Substitutions in a nanobody modelled against a DUF2294 domain-containing protein from Leptolyngbyaceae

Target sequence: MTGSTPTFGQVERTLSQRILALYRAQTGHRLERVTSQIVDHKIVIVLENSVTQPEQLLLGNGKEELAEEIHENLNAVIQPQIRELIEEVVGVSVIDLLSDAKLDTERTGFIALLAEAPRLGDRSGANKNHESRKVS

Starting nanobody (VHH) sequence: QVQLQESGGGLVQPGGSLRLSCAASGSFSSSDIVGWYRQVPGKERELVATILPGDLTVFADSARGRFTISRGNAKNTVYLQMNNLKPEDTAVYYCWSLGLPRRALQTWGQGTQVTVSS

Folding the sequences together gives this model.
Amino acid sequence: MTGSTPTFGQVERTLSQRILALYRAQTGHRLERVTSQIVDHKIVIVLENSVTQPEQLLLGNGKEELAEEIHENLNAVIQPQIRELIEEVVGVSVIDLLSDAKLDTERTGFIALLAEAPRLGDRSGANKNHESRKVS
Amino acid sequence: QVQLQESGGGLVQPGGSLRLSCAASGSFSSSDIVGWYRQVPGKERELVATILPGDLTVFADSARGRFTISRGNAKNTVYLQMNNLKPEDTAVYYCWSLGLPRRALQTWGQGTQVTVSS
Repeated sequence: MTGSTPTFGQVERTLSQRILALYRAQTGHRLERVTSQIVDHKIVIVLENSVTQPEQLLLGNGKEELAEEIHENLNAVIQPQIRELIEEVVGVSVIDLLSDAKLDTERTGFIALLAEAPRLGDRSGANKNHESRKVS
Repeated sequence: QVQLQESGGGLVQPGGSLRLSCAASGSFSSSDIVGWYRQVPGKERELVATILPGDLTVFADSARGRFTISRGNAKNTVYLQMNNLKPEDTAVYYCWSLGLPRRALQTWGQGTQVTVSS
């Protein structure tokens, strides 16, 4: 098991897959898609279909404040694990992890600020423009 | 830690009633969310009823008006009363709990079959 440096795309896909698995393990809920993109010293993560069935049921019954409260409690359990997972997969410390959610559109976003830009990629040359790569 | 065991499933005619019970190996915490999912083979599980802290109950549209959910006097039991059953209610019913606020730990029972046959 030697020695190639993973590409940005490989790391982004691994992170997305690990986050999807984490959510399923912690909530039983299957996200539709996780998109992860590394940009300089930051990682942008978007979760699609991130509102669990209990939250959806509450929203459909006009209990919006309670749905928000449940979402916040679930997020509080999950965020530290997201931070740890990012550090494990990317190999760089996370200085800060920001998050917000739109329950009505069922999306959750994270922005991780990294201690340094990850040193990745050994194919097709360097990331000379730093243009984002989509992971799907 | 908590283990859930369902009972009360069986065969019933359309229009009939069944009461499902969910027994926890310990006690449900007052902050736990407890509910019932059902699953038809080949489809994803559907949450049909929940009981929340403060005994607030909410139901999916498919169950509203026909099902009720309640806690037993002991803190280890939750009931799903299903009335006016229809063939489309045929499924395996799972008790489910989610521990809040400290841990979003979910627990599932093994399931009990409900069959509504014409």

The site was largely helical, with a hydrophobic surface formed by target P54, L57, L58, I70 and L74. Initially, nanobody CDR2 lay against L57, L58 and N61, CDR1 against I70, and CDR3 against T27, P54, I70, N73 and L74. Framework residues R45 and L47 made backbone hydrogen bonds to target Q53.

All structures and binding effects described here were computed, and none was measured. Residues are numbered sequentially along each chain, not by an antibody scheme. Every substitution was in the nanobody, and each mutant was compared with its parent, the best design up to that point.

The first mutant carried W to Y at position 96 in CDR3, where the tryptophan rested on target P54. The predicted effect on binding was unfavorable, and the substitution was dropped. The mutant could not be placed reliably on the target. The smaller, more polar ring may have covered the proline less well.

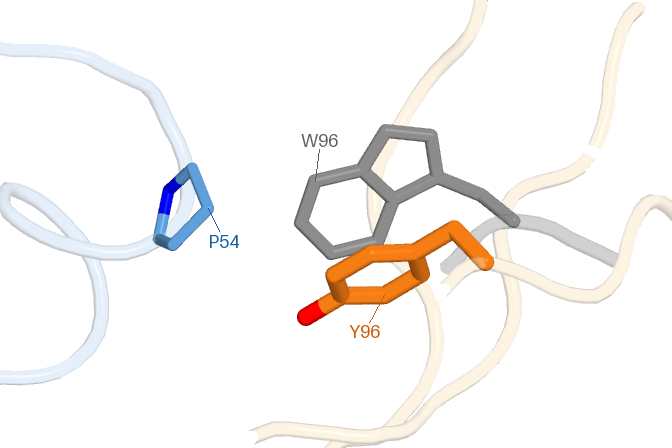
W to Y at position 96 beside target P54, with the old side chain in gray, the new one in orange and the target in blue. The close-ups each come from a single predicted structure, whose polar contacts are dashed; the text goes by what most predictions agree on, which may be fewer bonds.

S to A at position 29 in CDR1 was combined with G to S at position 99 in CDR3. Neither original residue touched the target consistently. The pair was likely an improvement in the model, and this mutant became the parent. The new residues also made no stable contact, but nanobody I33 gained packing on target L66, and nanobody Q106 formed a hydrogen bond to the backbone of target T27. An indirect effect on loop shape was plausible, from either substitution or both.

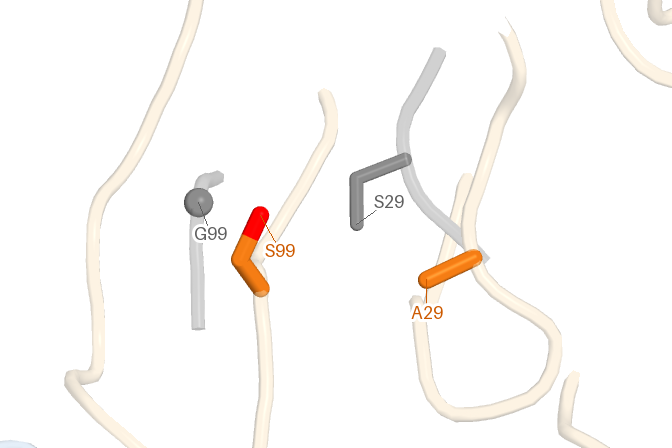
S to A at position 29 and G to S at position 99, with no target residue close enough to draw.

The next mutant had T to F at position 50 in CDR2 and P to R at position 101 in CDR3. The threonine grazed target L57, and the proline grazed E69 and N73. With both in the sequence, predicted affinity was higher, and both were carried forward. F50 lay against target P54, L57 and L58, while R101 found no lasting partner. Nanobody I33, Y37 and V58 lost packing on target L66, Q53 and N61, respectively. Burial of an aromatic ring on the hydrophobic patch could explain the gain, although the substitutions were not separated.

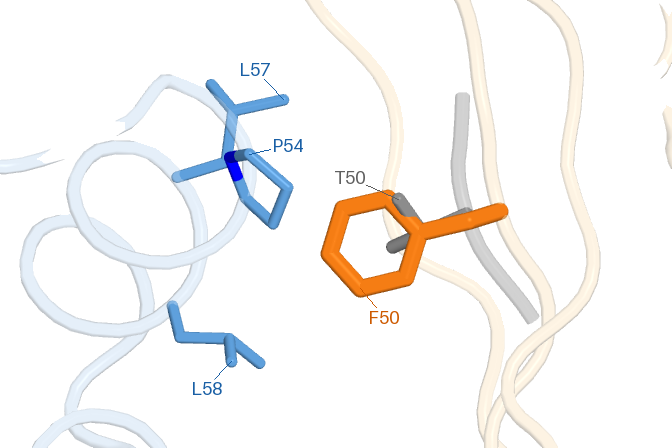
T to F at position 50, with target P54, L57 and L58.

F to T at position 50 was then paired with R to N at position 103 in CDR3. The phenylalanine covered target P54, L57 and L58, and the arginine lightly touched N73 and V77. Predicted affinity was about the same, so the parent was retained. T50 only brushed target L57, but N103 packed against V77, and the contacts of nanobody I33, Y37 and V58 returned. These gains may have offset the loss of the ring.

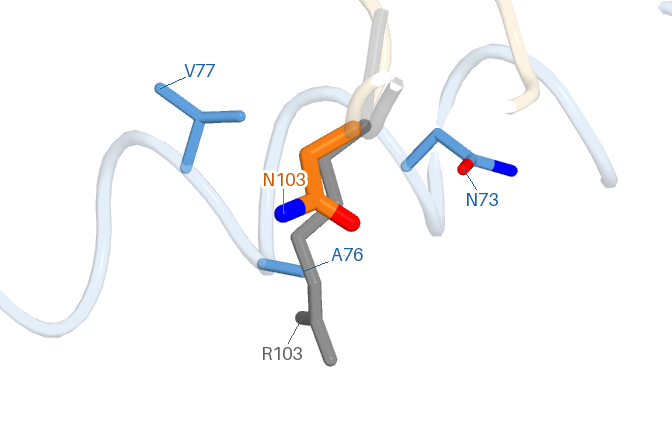
R to N at position 103, with target N73, A76 and V77.

Two CDR2 substitutions followed, F to D at position 50 and L to A at position 56. The phenylalanine sat on the patch around target L57, and the leucine lay against target K63. Modelled engagement with the target faded sharply, and neither was kept. No dependable binding pose emerged. Burying a carboxylate among proline and leucine side chains would be costly, though the shorter residue at 56 could also have contributed.

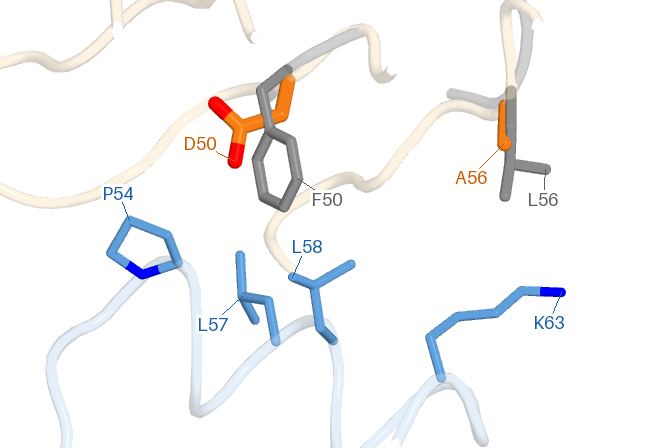
F to D at position 50 and L to A at position 56, laid onto the earlier pose, with target P54, L57, L58 and K63.

L to H at position 105 replaced a CDR3 residue that had no persistent contact with the target. The computed effect was unfavorable, and the leucine stayed. The histidine made no persistent contact either, so the contacts did not explain the result.

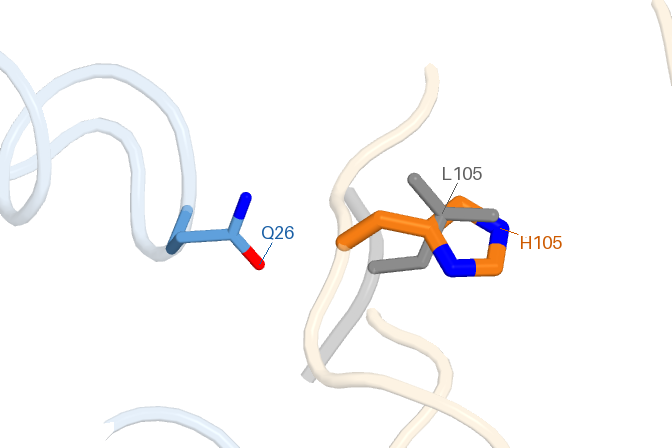
L to H at position 105 near target Q26, with the earlier nanobody laid onto the new pose.

Another mutant combined F to W at position 50 with W to F at position 96. Both original rings contacted target P54, and F50 also reached L57 and L58. The exchange was predicted to be a large setback and was discarded. The model gave no trustworthy pose. Since both positions remained aromatic, ring size and shape probably mattered, at one position or both.

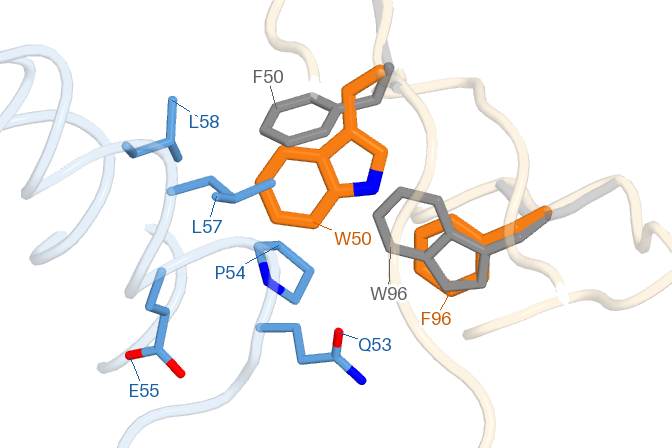
F to W at position 50 and W to F at position 96, laid onto the earlier pose, with target Q53, P54, E55, L57 and L58.

L to E at position 100 altered a CDR3 residue that packed against target I70. Once the glutamate was in place, predicted affinity was lower, and the parent stood. E100 left I70 and merely skimmed target N73 and V77, while nanobody L105 gained contact with target L74, V77 and I78. A negative charge probably suited neither the hydrophobic I70 nor the neighboring acidic E69.

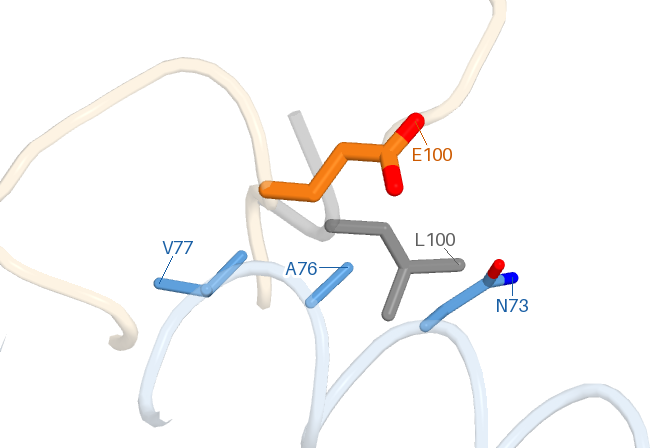
L to E at position 100, with target N73, A76 and V77 and the earlier nanobody laid onto the new pose.

L to I at position 52 changed a CDR2 residue lying against target L58 and L66. Predicted affinity improved, and this mutant became the parent. I52 kept both contacts and also packed on target K63. The two side chains are alike in size and hydrophobicity, so branching closer to the backbone presumably gave a better fit.

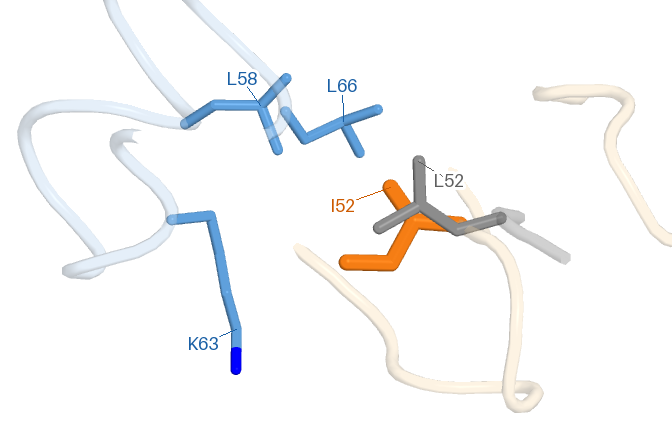
L to I at position 52, with target L58, K63 and L66.

F to T at position 50 and R to N at position 103 were tested again in this parent. F50 still covered target P54, L57 and L58, and R103 grazed N73, A76 and V77. Modelled engagement weakened, and the pair was not adopted. T50 made only marginal contact with target L57, as did N103 with V77, although nanobody R64 gained a hydrogen bond to target N61. The compensating packing seen earlier did not appear as a gain here, which may explain why the same pair fared differently.

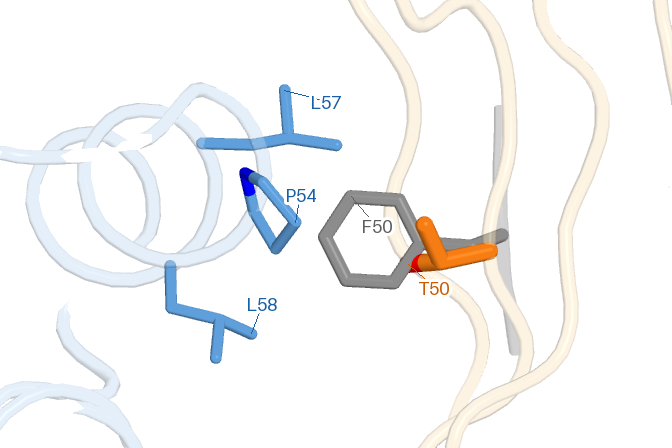
F to T at position 50, with target P54, L57 and L58.

F to G at position 59 in CDR2 was introduced with R to L at position 103. The phenylalanine just reached target L57, and the arginine just reached N73, A76 and V77. The pair had essentially no predicted effect, leaving the parent in place. G59 had no regular contact, whereas L103 packed on target V77. Either both positions mattered little in this parent, or a loss and a gain cancelled.

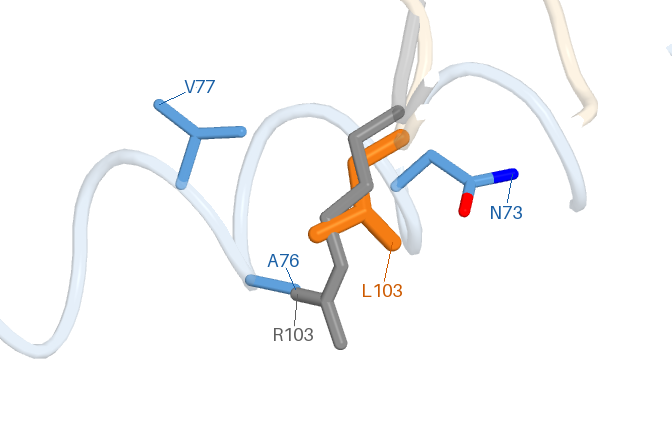
R to L at position 103, with target N73, A76 and V77.

W to V at position 96 was combined with A to Q at position 104 in CDR3. The tryptophan rested on target P54, and the alanine on N73 and L74. The model indicated a large setback, and both were dropped. V96 had no stable contact, and Q104 made a backbone hydrogen bond with target N73. Nanobody Y37 gained packing on target Q53, and nanobody L105 on target Q26 and L74, but nanobody Q106 lost its hydrogen bond to target T27. Uncovering P54 was a plausible cause, in keeping with the tyrosine mutant, but the glutamine may have shared in it.

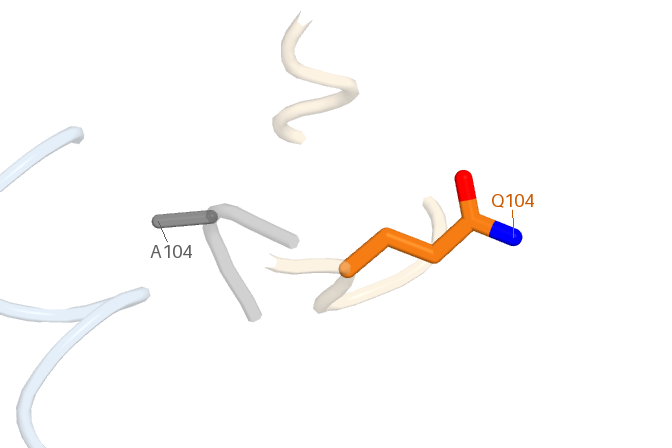
A to Q at position 104, with the earlier nanobody laid onto the new pose and no target residue close enough to draw.

V to L at position 58 lengthened a CDR2 side chain that contacted target L57. With the leucine present, affinity was expected to be about unchanged, and the valine was retained. The leucine touched target L57, L58 and N61. This wider contact brought no evident benefit, suggesting that valine already supplied the useful packing.

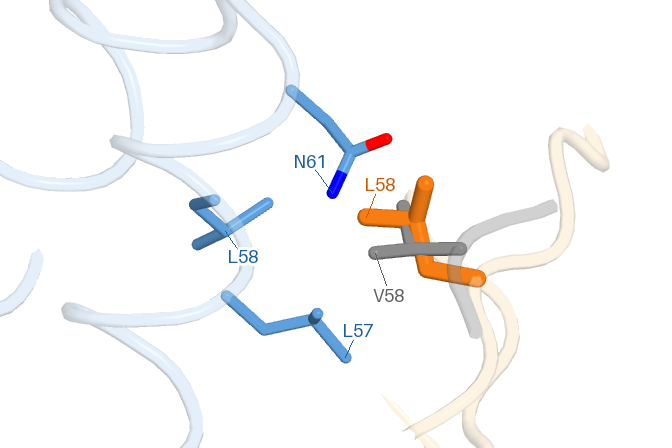
V to L at nanobody position 58, with target L57, L58 and N61.

L to D at position 56 was paired with A to P at position 104. The leucine now only brushed target K63, and the alanine lay against N73 and L74. Predicted affinity improved, and this mutant became the parent. D56 formed a salt bridge with target K63. P104 made no lasting contact, but nanobody R103 gained a hydrogen bond to target N73, and nanobody L105 packed on N73 and L74. The charge pair, a CDR3 reshaped by proline, or both could have been responsible.

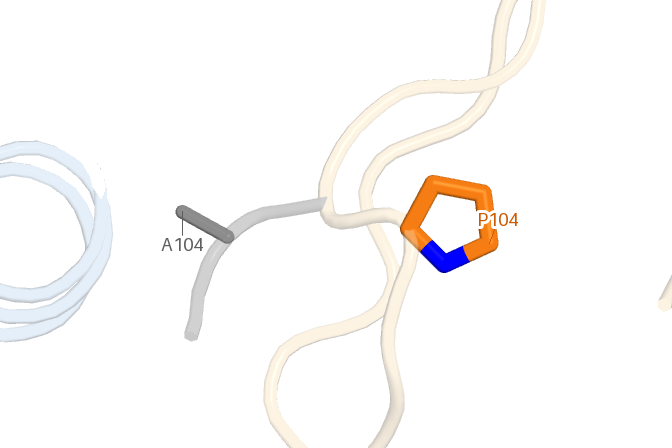
A to P at position 104, with the earlier nanobody laid onto the new pose and no target residue close enough to draw.

F to W at position 50 was next combined with F to W at position 59. F50 covered target P54, L57 and L58, while F59 grazed L57. Modelled engagement fell steeply, and the parent was kept. No reliable pose was obtained, as with the earlier mutant containing W50. The larger ring may have crowded that patch, although it was never tested alone.

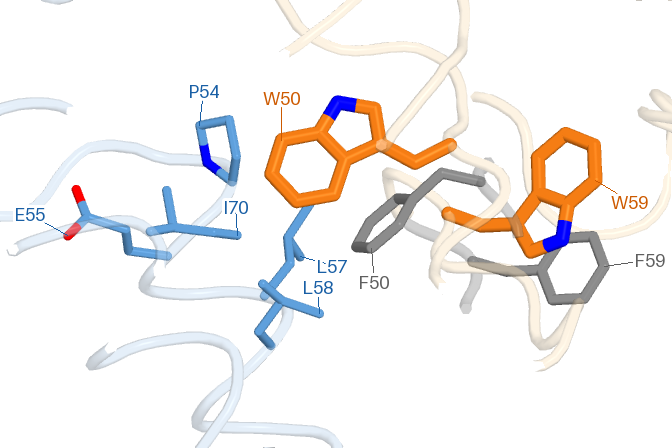
F to W at positions 50 and 59, with target P54, E55, L57, L58 and I70.

L to Q at position 98 and L to T at position 100 were made together in CDR3. Both leucines packed on target I70, and L100 also contacted E69 and N73. The predicted effect was unfavorable, and neither was kept. Q98 only skimmed target P54, I70 and L74, and T100 only N73. Nanobody I33 lost target L66, and nanobody R103 lost its hold on target N73 and V77, though nanobody Q106 gained packing on target T27. The polar replacements probably left I70 poorly covered.

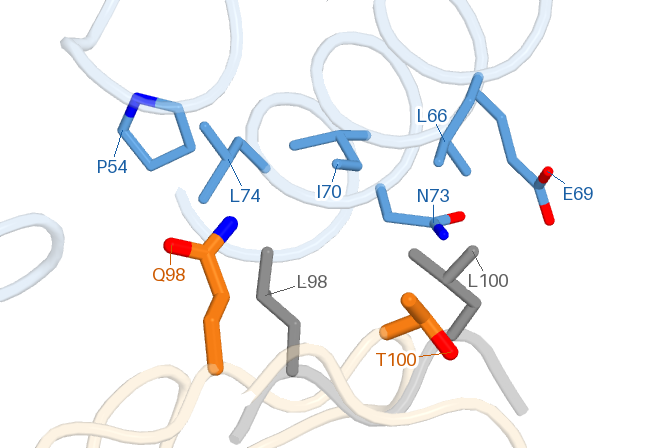
L to Q at position 98 and L to T at position 100, with target P54, L66, E69, I70, N73 and L74.

The best design overall was the mutant that introduced D56 and P104, and it also carried A29, F50, I52, S99 and R101. It was predicted to bind far better than the starting nanobody, with a confidently modelled interface.

Final nanobody sequence: QVQLQESGGGLVQPGGSLRLSCAASGSFASSDIVGWYRQVPGKERELVAFIIPGDDTVFADSARGRFTISRGNAKNTVYLQMNNLKPEDTAVYYCWSLSLRRRPLQTWGQGTQVTVSS

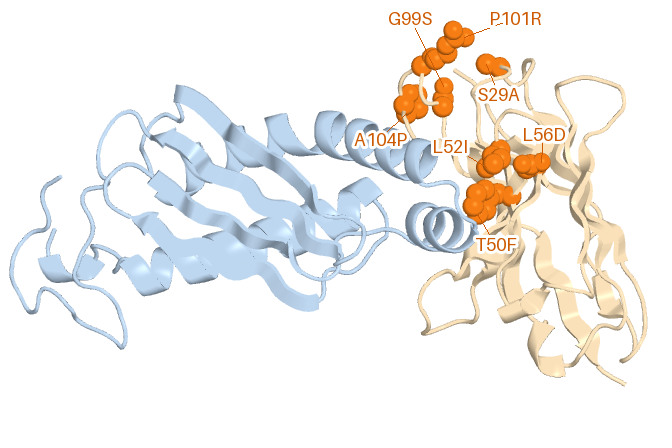
The final complex, with the target in pale blue, the nanobody in pale orange and side chains that differ from the start as orange spheres.

Against this target, the predictions favored closely fitted hydrophobic side chains on two surfaces. On target P54, L57 and L58, these were nanobody L47, F50, W96 and V58, with I52 bridging to target K63 and L66. Along target L66 to V77, they were nanobody I33, L98, L100 and L105. Polar contacts completed the final model: nanobody D56 paired with target K63, nanobody E44 with target R24 and R30, nanobody R103 with target N73, and the backbone at nanobody R45 and L47 with target Q53. Positions 58, 59 and 103 appeared to tolerate some change. The predictions argued against smaller residues at 96, aspartate or tryptophan at 50, polar or acidic residues facing target I70, and histidine at 105, although several of these were tested only alongside another substitution.